The chemical problem at this site is how to cover aromatic and aliphatic side chains on a largely helical surface while accommodating the charged groups among them. The target is a tetratricopeptide repeat group 5 domain-containing protein from Lacticaseibacillus camelliae, possibly a single domain of it, and the binder is a 122-residue nanobody. All structures and binding effects here are computed predictions, not experimental observations.

Target sequence: MLDEDGRRRYLQQLVQRASELAKDHRSTWQIWTALGQAQLDLGDHQGAAATLHAARTACAPAAPITYLALAIAYAARNWRGVTQALHTLSDQPLGDLTAQQQETLTLLRRGADETG

Starting nanobody: QVQLQESGGGLVQAGGSLRLSCAASGTRFGIVDMGWYRQAPGKERELVAGIKLFGSSNYADSVKGRFTISRDNAKNTVYLQMNSLKPEDTAVYYCAVEEIRSLPRGEVEEYWGQGTQVTVSS

Predicted starting complex, target first:
């Protein structure tokens, strides 16, 4: 297991590598979402938002890109953005999301609507 | 109504390991962010480790590399694996969780466990 300094250095290297790969693989959502998530993990919220914008310009809509938008909005406590991303995900196939990502959606959706 | 049950504390020699568990029950909504805090006698409560809904973890500098936070969402349980324990880790350890009650309104409720004692002898 990496210590925190090693983890941060690993994430910085991941950001560097993913940024380079995105130049040659602009329509590959796997690269964009890995980059955006690594930026979030480093606390680079502005970088993650720029990555999301670039991904949306370069890629067709896909659940993993919407999931990145959800994660960015959640990190910013932008509840309107979280709600909108959840709505968009309800219309997208979820097969490209990991089981853990789908569990996260389930937990978050429990608070999405007040039922009364 | 969320109730937190900590376990896994106790007395251990320096260099040893403990694994703390905290299970949340009575939830009506999703448990989102979870974390461990500690309070040593005469000191303020401090964050030890947090794990966010979207998976990122953060740690106090004093425990980095020695402690690992993880979660099992099927069991609504958060864990703290504590390795290479030192006498300065002696404290009451508390788990805390956030339940999101109304996402559009931003209503988040925080719940705290009663704490579990960790004592590290030299």
């Amino acid at each position: 297991m990496l210590d925190e300094d090693g983890r941060r250095r690993y994430l910085q290297q991941l950001v560097q590598r993913a940024s380079e790969l995105a130049k040659d693989h602009r329509s590959t959502w796997q690269i964009w979402t890995a980059l955006g998530q690594a930026q979030l993990d480093l606390g680079d919220h502005q970088g993650a938002a720029a990555t999301l914008h670039a991904a949306r310009t370069a890629c067709a809509p896909a659940a993993p890109i919407t999931y990145l938008a959800l994660a960015i909005a959640y990190a910013a406590r932008n509840w309107r953005g979280v709600t909108q991303a959840l709505h968009t995900l309800s219309d997208q196939p979820l097969g490209d999301l990991t089981a853990q990502q789908q569990e996260t959606l389930t937990l978050l959706r429990r608070g999405a609507d007040e039922t009364g | 109504q969320v109730q937190l049950q900590e376990s896994g504390g106790g007395l251990v020699q320096a260099g040893g390991s403990l694994r703390l568990s905290c299970a949340a029950s009575g939830t009506r909504f999703g448990i989102v962010d979870m974390g461990w805090y500690r309070q040593a006698p005469g000191k303020e409560r401090e964050l030890v480790a947090g794990i966010k809904l979207f998976g990122s973890s953060n740690y106090a500098d004093s425990v980095k590399g020695r402690f690992t936070i993880s979660r099992d969402n099927a069991k609504n349980t958060v864990y703290l694996q504590m390795n290479s324990l030192k006498p300065e880790d002696t404290a009451v350890y508390y788990c805390a969780v956030e339940e999101i009650r109304s996402l559009p309104r931003g209503e988040v409720e925080e719940y705290w466990g009663q704490g579990t004692q960790v004592t590290v002898s030299s």

Numbering is sequential along each chain, with no antibody scheme. Each mutant places replacements in the working design, the best nanobody so far.

## Mutant 1

F29M and I31Q in CDR1, with L53A in CDR2, are predicted to diminish binding. Binder Leu53 rests against target Tyr74, Thr104, Leu107 and Leu108, whereas alanine only grazes Thr104. Both CDR1 positions remain marginal, so the lost hydrophobic bulk is the likeliest cause. The start remains the working design.

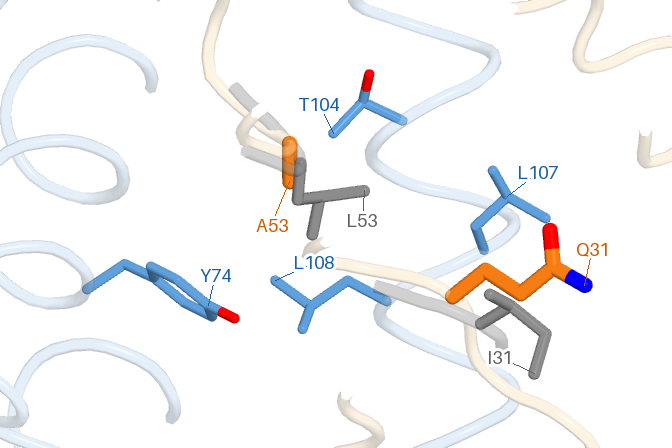
L53A and I31Q near target Tyr74, Thr104, Leu107 and Leu108, with old side chains gray, new ones orange and target residues blue. Only one of the repeated predictions is pictured each time, with dashes for its possible hydrogen bonds; the text goes by what most predictions agree on, which may be fewer bonds.

## Mutant 2

With G30T, L53P and the CDR3 replacement P104V, predicted affinity is lower. Thr30 adds hydrogen bonds to the target backbone, but Pro53 gives up target Leu108, and Val104 stays peripheral. Binder Leu103 also loses Leu108 and its backbone hydrogen bond to target Gly111, losses that may outweigh the gains.

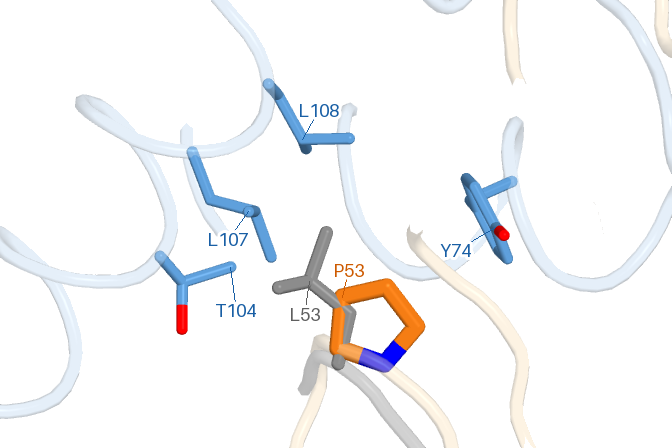
L53P beside target Tyr74, Thor104, Leu107 and Leu108.

## Mutant 3

G30L, I31L, S57T and S102L make a poorer predicted binder. The pose shifts: the new Leu30 and Leu102 take over target Trp79, Val82 and Leu108 from binder Leu103. The added leucines appear to compete for surface that is already covered.

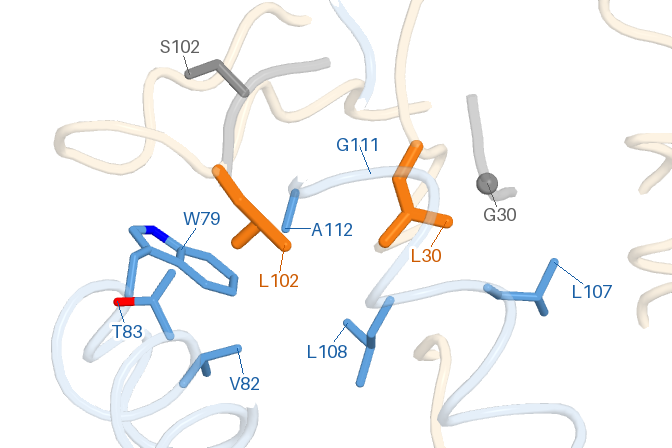
S102L and G30L with target Trp79, Val82, Leu107 and Leu108.

## Mutant 4

F29D, I100R and L103R are predicted to destabilize the complex severely. No reliable pose emerges, so the new contacts are unknown. Binder Ile100 and Leu103 both lie against target Trp79 in the working design, and burying arginine charges there is probably costly.

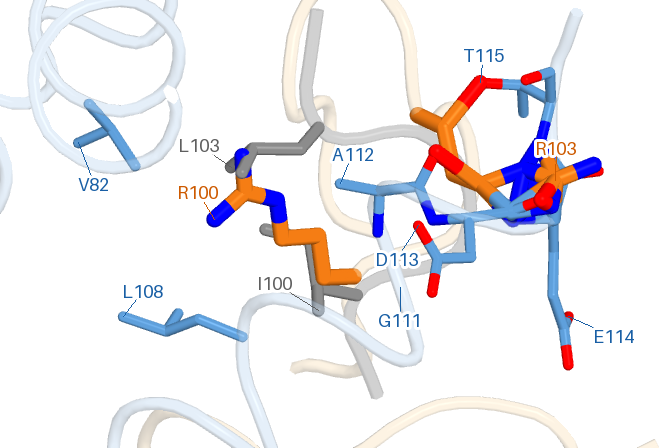
L103R and I100R with target Val82, Leu108 and Gly111 through Thr115.

## Mutant 5

The modelled interaction gets much weaker with G30D, E98Y, L103Y and G106P, and the nanobody's placement becomes uncertain. The set removes binder Glu98, which pairs with target Arg77, along with the well-packed Leu103. Proline may also constrain CDR3, but these effects cannot be separated.

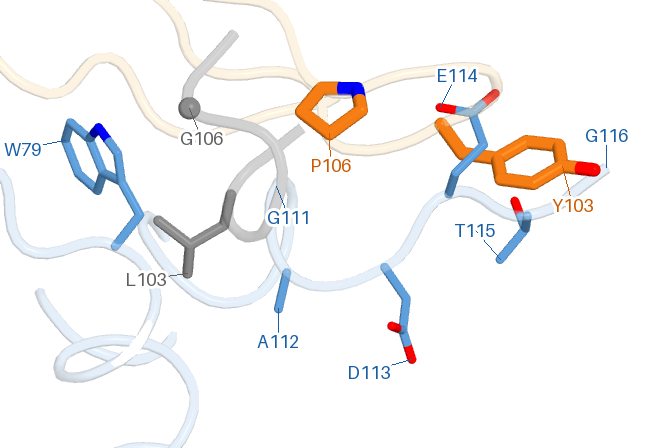
L103Y and G106P, laid onto the earlier design's pose, near target Trp79 and Gly111 through Gly116.

## Mutant 6

L53Y, S56T, S57P and S102E give far lower predicted affinity, with no dependable binding geometry. Of the replaced residues, only Leu53 has substantial target contacts. Tyrosine may fit its space poorly, though a stiffer CDR2 or the added charge could also matter.

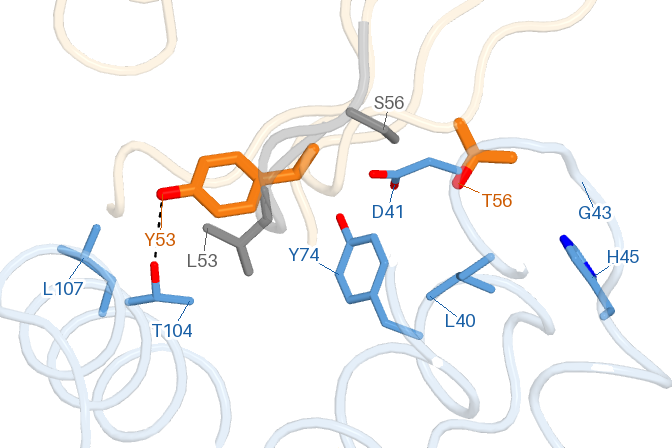
L53Y and S56T with target Leu40, Asp41, Tyr74 and Leu107.

## Mutant 7

F54S alone is predicted to diminish binding sharply. In CDR2, Phe54 nestles among target Tyr67, Leu70, Ala71, Tyr74, Thor104 and Leu108; with serine, no convincing complex forms. A small polar group presumably cannot fill this largely nonpolar pocket, which marks the ring as an anchor.

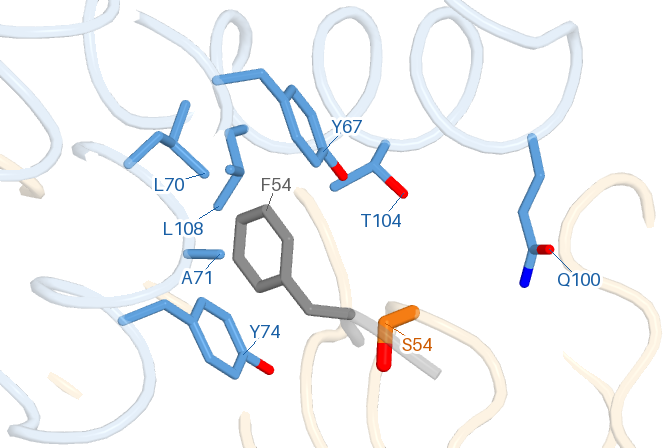
F54S among target Tyr67, Leu70, Ala71, Tyr74 and Leu108.

## Mutant 8

D33Q, L53Y, F54I and Y59E weaken the modelled interaction. In a shifted pose, Ile54 keeps part of the pocket but misses target Tyr67 and Leu108, suggesting that hydrophobicity without the ring's reach falls short. Gln33 loses aspartate's bonds to target Tyr74 and Arg77, while Tyr53 retains target Leu107 and Leu108.

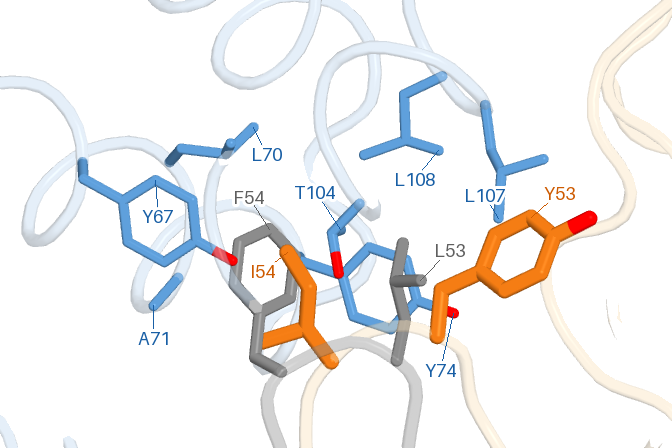
F54I and L53Y with target Tyr67, Tyr74, Leu107 and Leu108.

## Mutant 9

F29K, I100L and V108F are predicted to boost binding, and all enter the working design. In CDR3, Leu100 trades target Trp79 for Leu108 and Gly111, while binder Phe108 covers Trp79, which valine did not reach. Lys29 hydrogen-bonds to the backbone of target Asp113, and binder Arg105 pairs with target Glu114. Together these gains seem to outweigh binder Asp33 losing its bonds to target Tyr74 and Arg77.

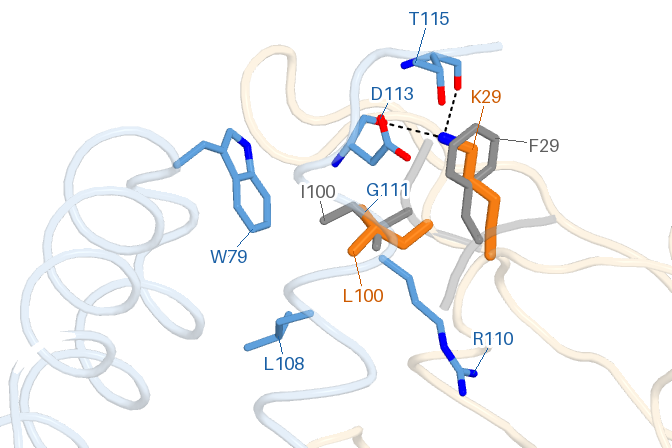
I100L and F29K with target Trp79, Leu108, Gly111 and Asp113.

## Mutant 10

G55L is predicted to stabilize the complex and is carried forward. Glycine makes no lasting contact here, whereas leucine reaches from CDR2 to target Leu40. Neighbouring binder Phe54 and Ser56 gain hydrogen bonds to target Gln37, Arg7 and Asp41, so the nonpolar contact may also help seat the loop.

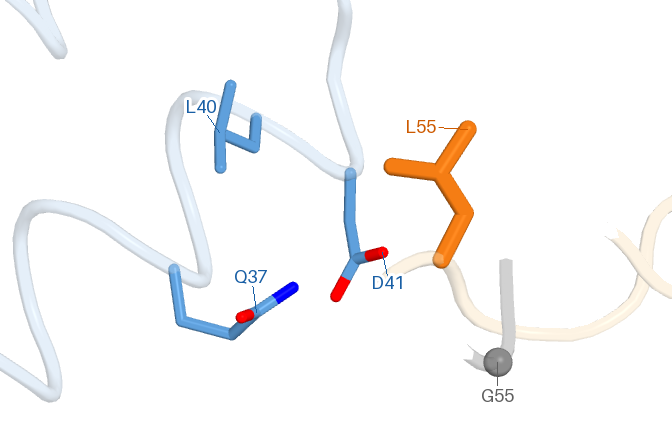
G55L beside target Gln37, Leu40 and Asp41.

## Mutant 11

F108G lowers predicted affinity. Binder Phe108 now lies against target Tyr74 and Trp79, and glycine touches neither. Binder Leu100 also loses target Leu108, and binder Arg105 its salt bridge, suggesting that the ring supports the rest of CDR3.

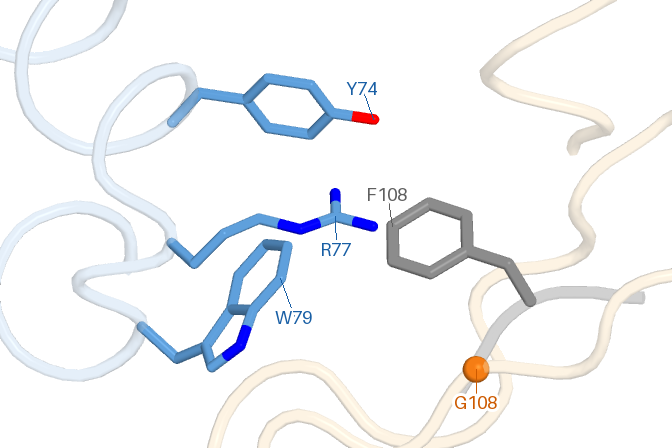
F108G near target Tyr74, Arg77 and Trp79.

## Mutant 12

D33A, N58T, S102D and P104S leave predicted binding essentially unchanged and are not kept. Binder Asp33 and Asn58 have little contact to lose by now. The CDR3 tip gives up bonds to target Glu114 and proline's contact with target Ala112; the contacts do not explain why this costs so little.

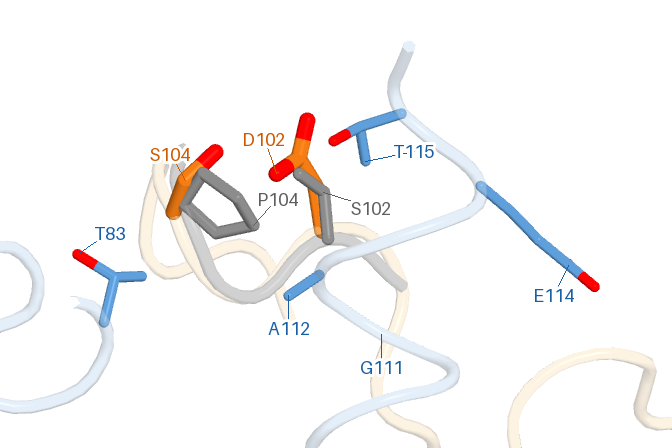
P104S and S102D with target Thr83, Gly111, Ala112 and Glu114.

## Mutant 13

I31Y, L55I, L103R and P104W yield a much poorer predicted binder. Ile55 keeps target Leu40, Trp104 meets target Thr83, and Tyr31 stays clear. Arg103 gains a salt bridge to target Asp113 but abandons Trp79, Val82, Leu108 and the Gly111 backbone bond. An ion pair probably cannot repay that lost packing.

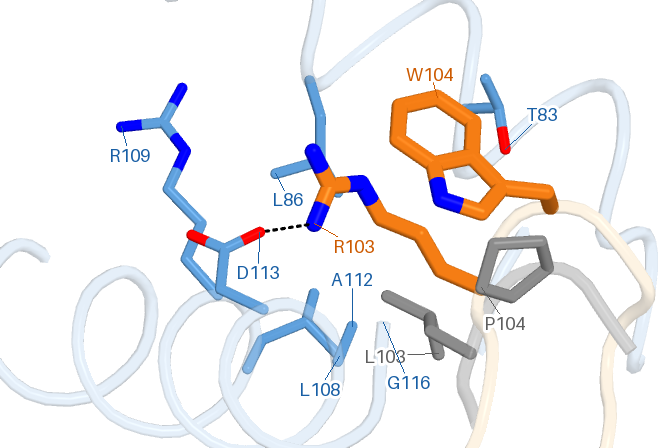
L103R and P104W with target Thr83, Leu108, Ala112 and Asp113.

## Mutant 14

With S57P, S102D, P104R and E110D, the modelled interaction gets stronger, and this becomes the working design. Arg104 preserves contact with target Ala112, hydrogen-bonds to its backbone, and takes over the salt bridge to target Glu114 from binder Arg105. The other new residues have little or no target contact, making arginine the plausible, though unisolated, contributor.

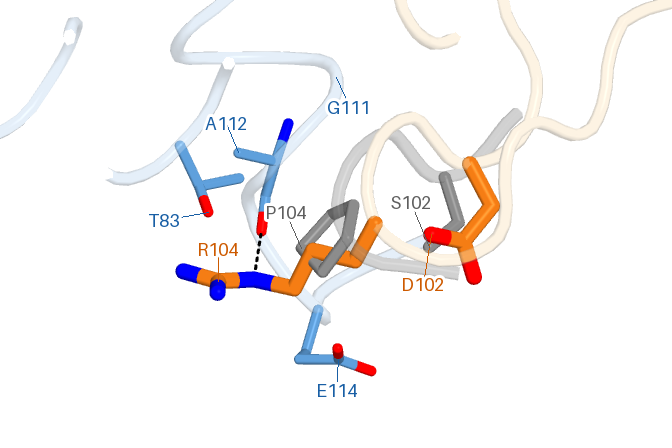
P104R and S102D near target Gly111, Ala112 and Glu114.

## Mutant 15

G30T on its own is predicted to destabilize the complex. Where glycine only brushes the target, threonine hydrogen-bonds to the backbone of target Leu107 and Gly111. Adjacent binder Lys29, however, loses packing on target Arg110 and Gly111 and its bond to Asp113, apparently an unfavorable exchange.

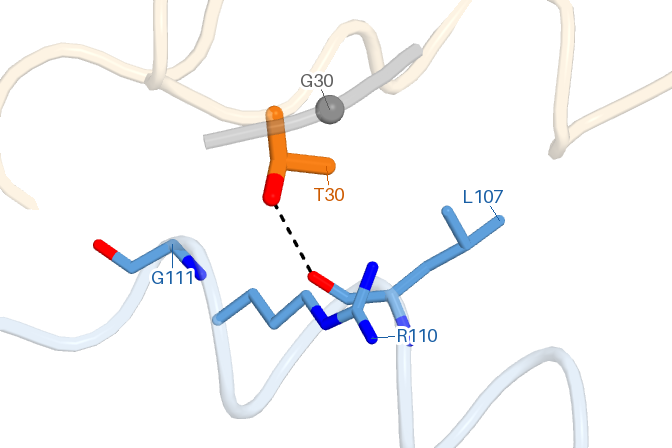
G30T beside target Leu107, Arg110 and Gly111.

## Mutant 16

L55M, S56D, R105K and F108R make predicted affinity far lower. Asp56 puts a negative charge beside target Asp41, formerly serine's hydrogen-bond partner, and Arg108 puts a positive one beside target Arg77. Repulsion is a likely cause, although Met55 also leaves target Leu40. Lys105 remains marginal.

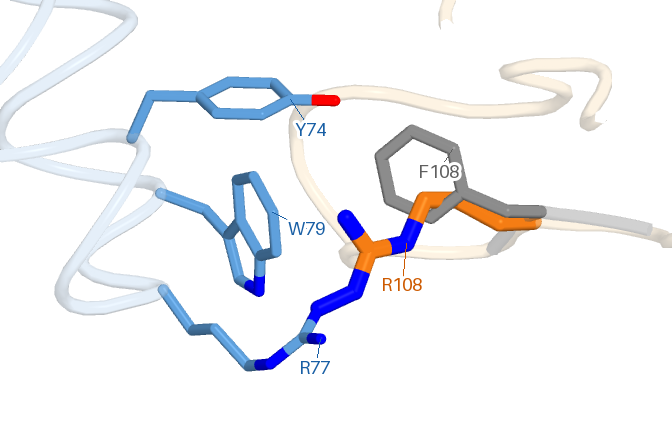
F108R near target Tyr74, Arg77 and Trp79.

## What the target favors

Mutant 14 is the best design overall, a far better predicted binder than the start, with a confidently modelled interface. It carries F29K, G55L, S57P, I100L, S102D, P104R, V108F and E110D.

Final nanobody: QVQLQESGGGLVQAGGSLRLSCAASGTRKGIVDMGWYRQAPGKERELVAGIKLFLSPNYADSVKGRFTISRDNAKNTVYLQMNSLKPEDTAVYYCAVEELRDLRRGEFEDYWGQGTQVTVSS

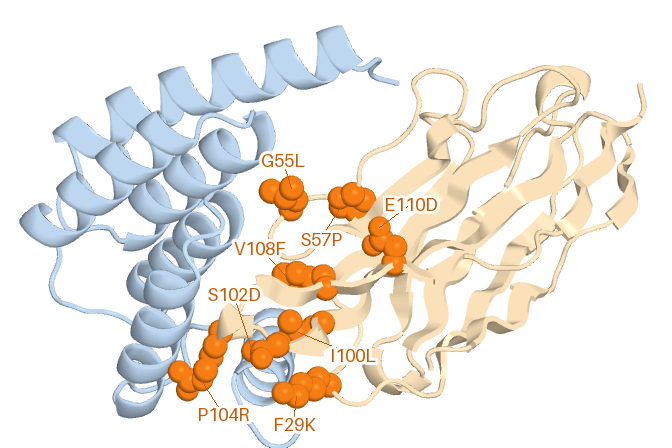
The final complex, with the target pale blue, the binder pale orange and side chains that differ from the start as orange spheres.

The predictions favor hydrophobic packing from both CDR2 and CDR3. In CDR2, Phe54 fills the pocket around target Tyr67 and Tyr74, flanked by leucines at 53 and 55. In CDR3, leucines at 100 and 103 cover target Leu108 and Gly111, and an aromatic ring at binder position 108 meets target Tyr74 and Trp79. At the rim, they favor neutral Ser56 opposite target Asp41 and, on evidence from combined replacements only, long basic side chains at 29 and 104 toward target Asp113 and Glu114.

The predictions argue against shrinking the anchors, putting charge at binder position 103, or placing like charges beside target Asp41 and Arg77. They also favor keeping binder Gly30, since new contacts there can come at a neighbour's expense.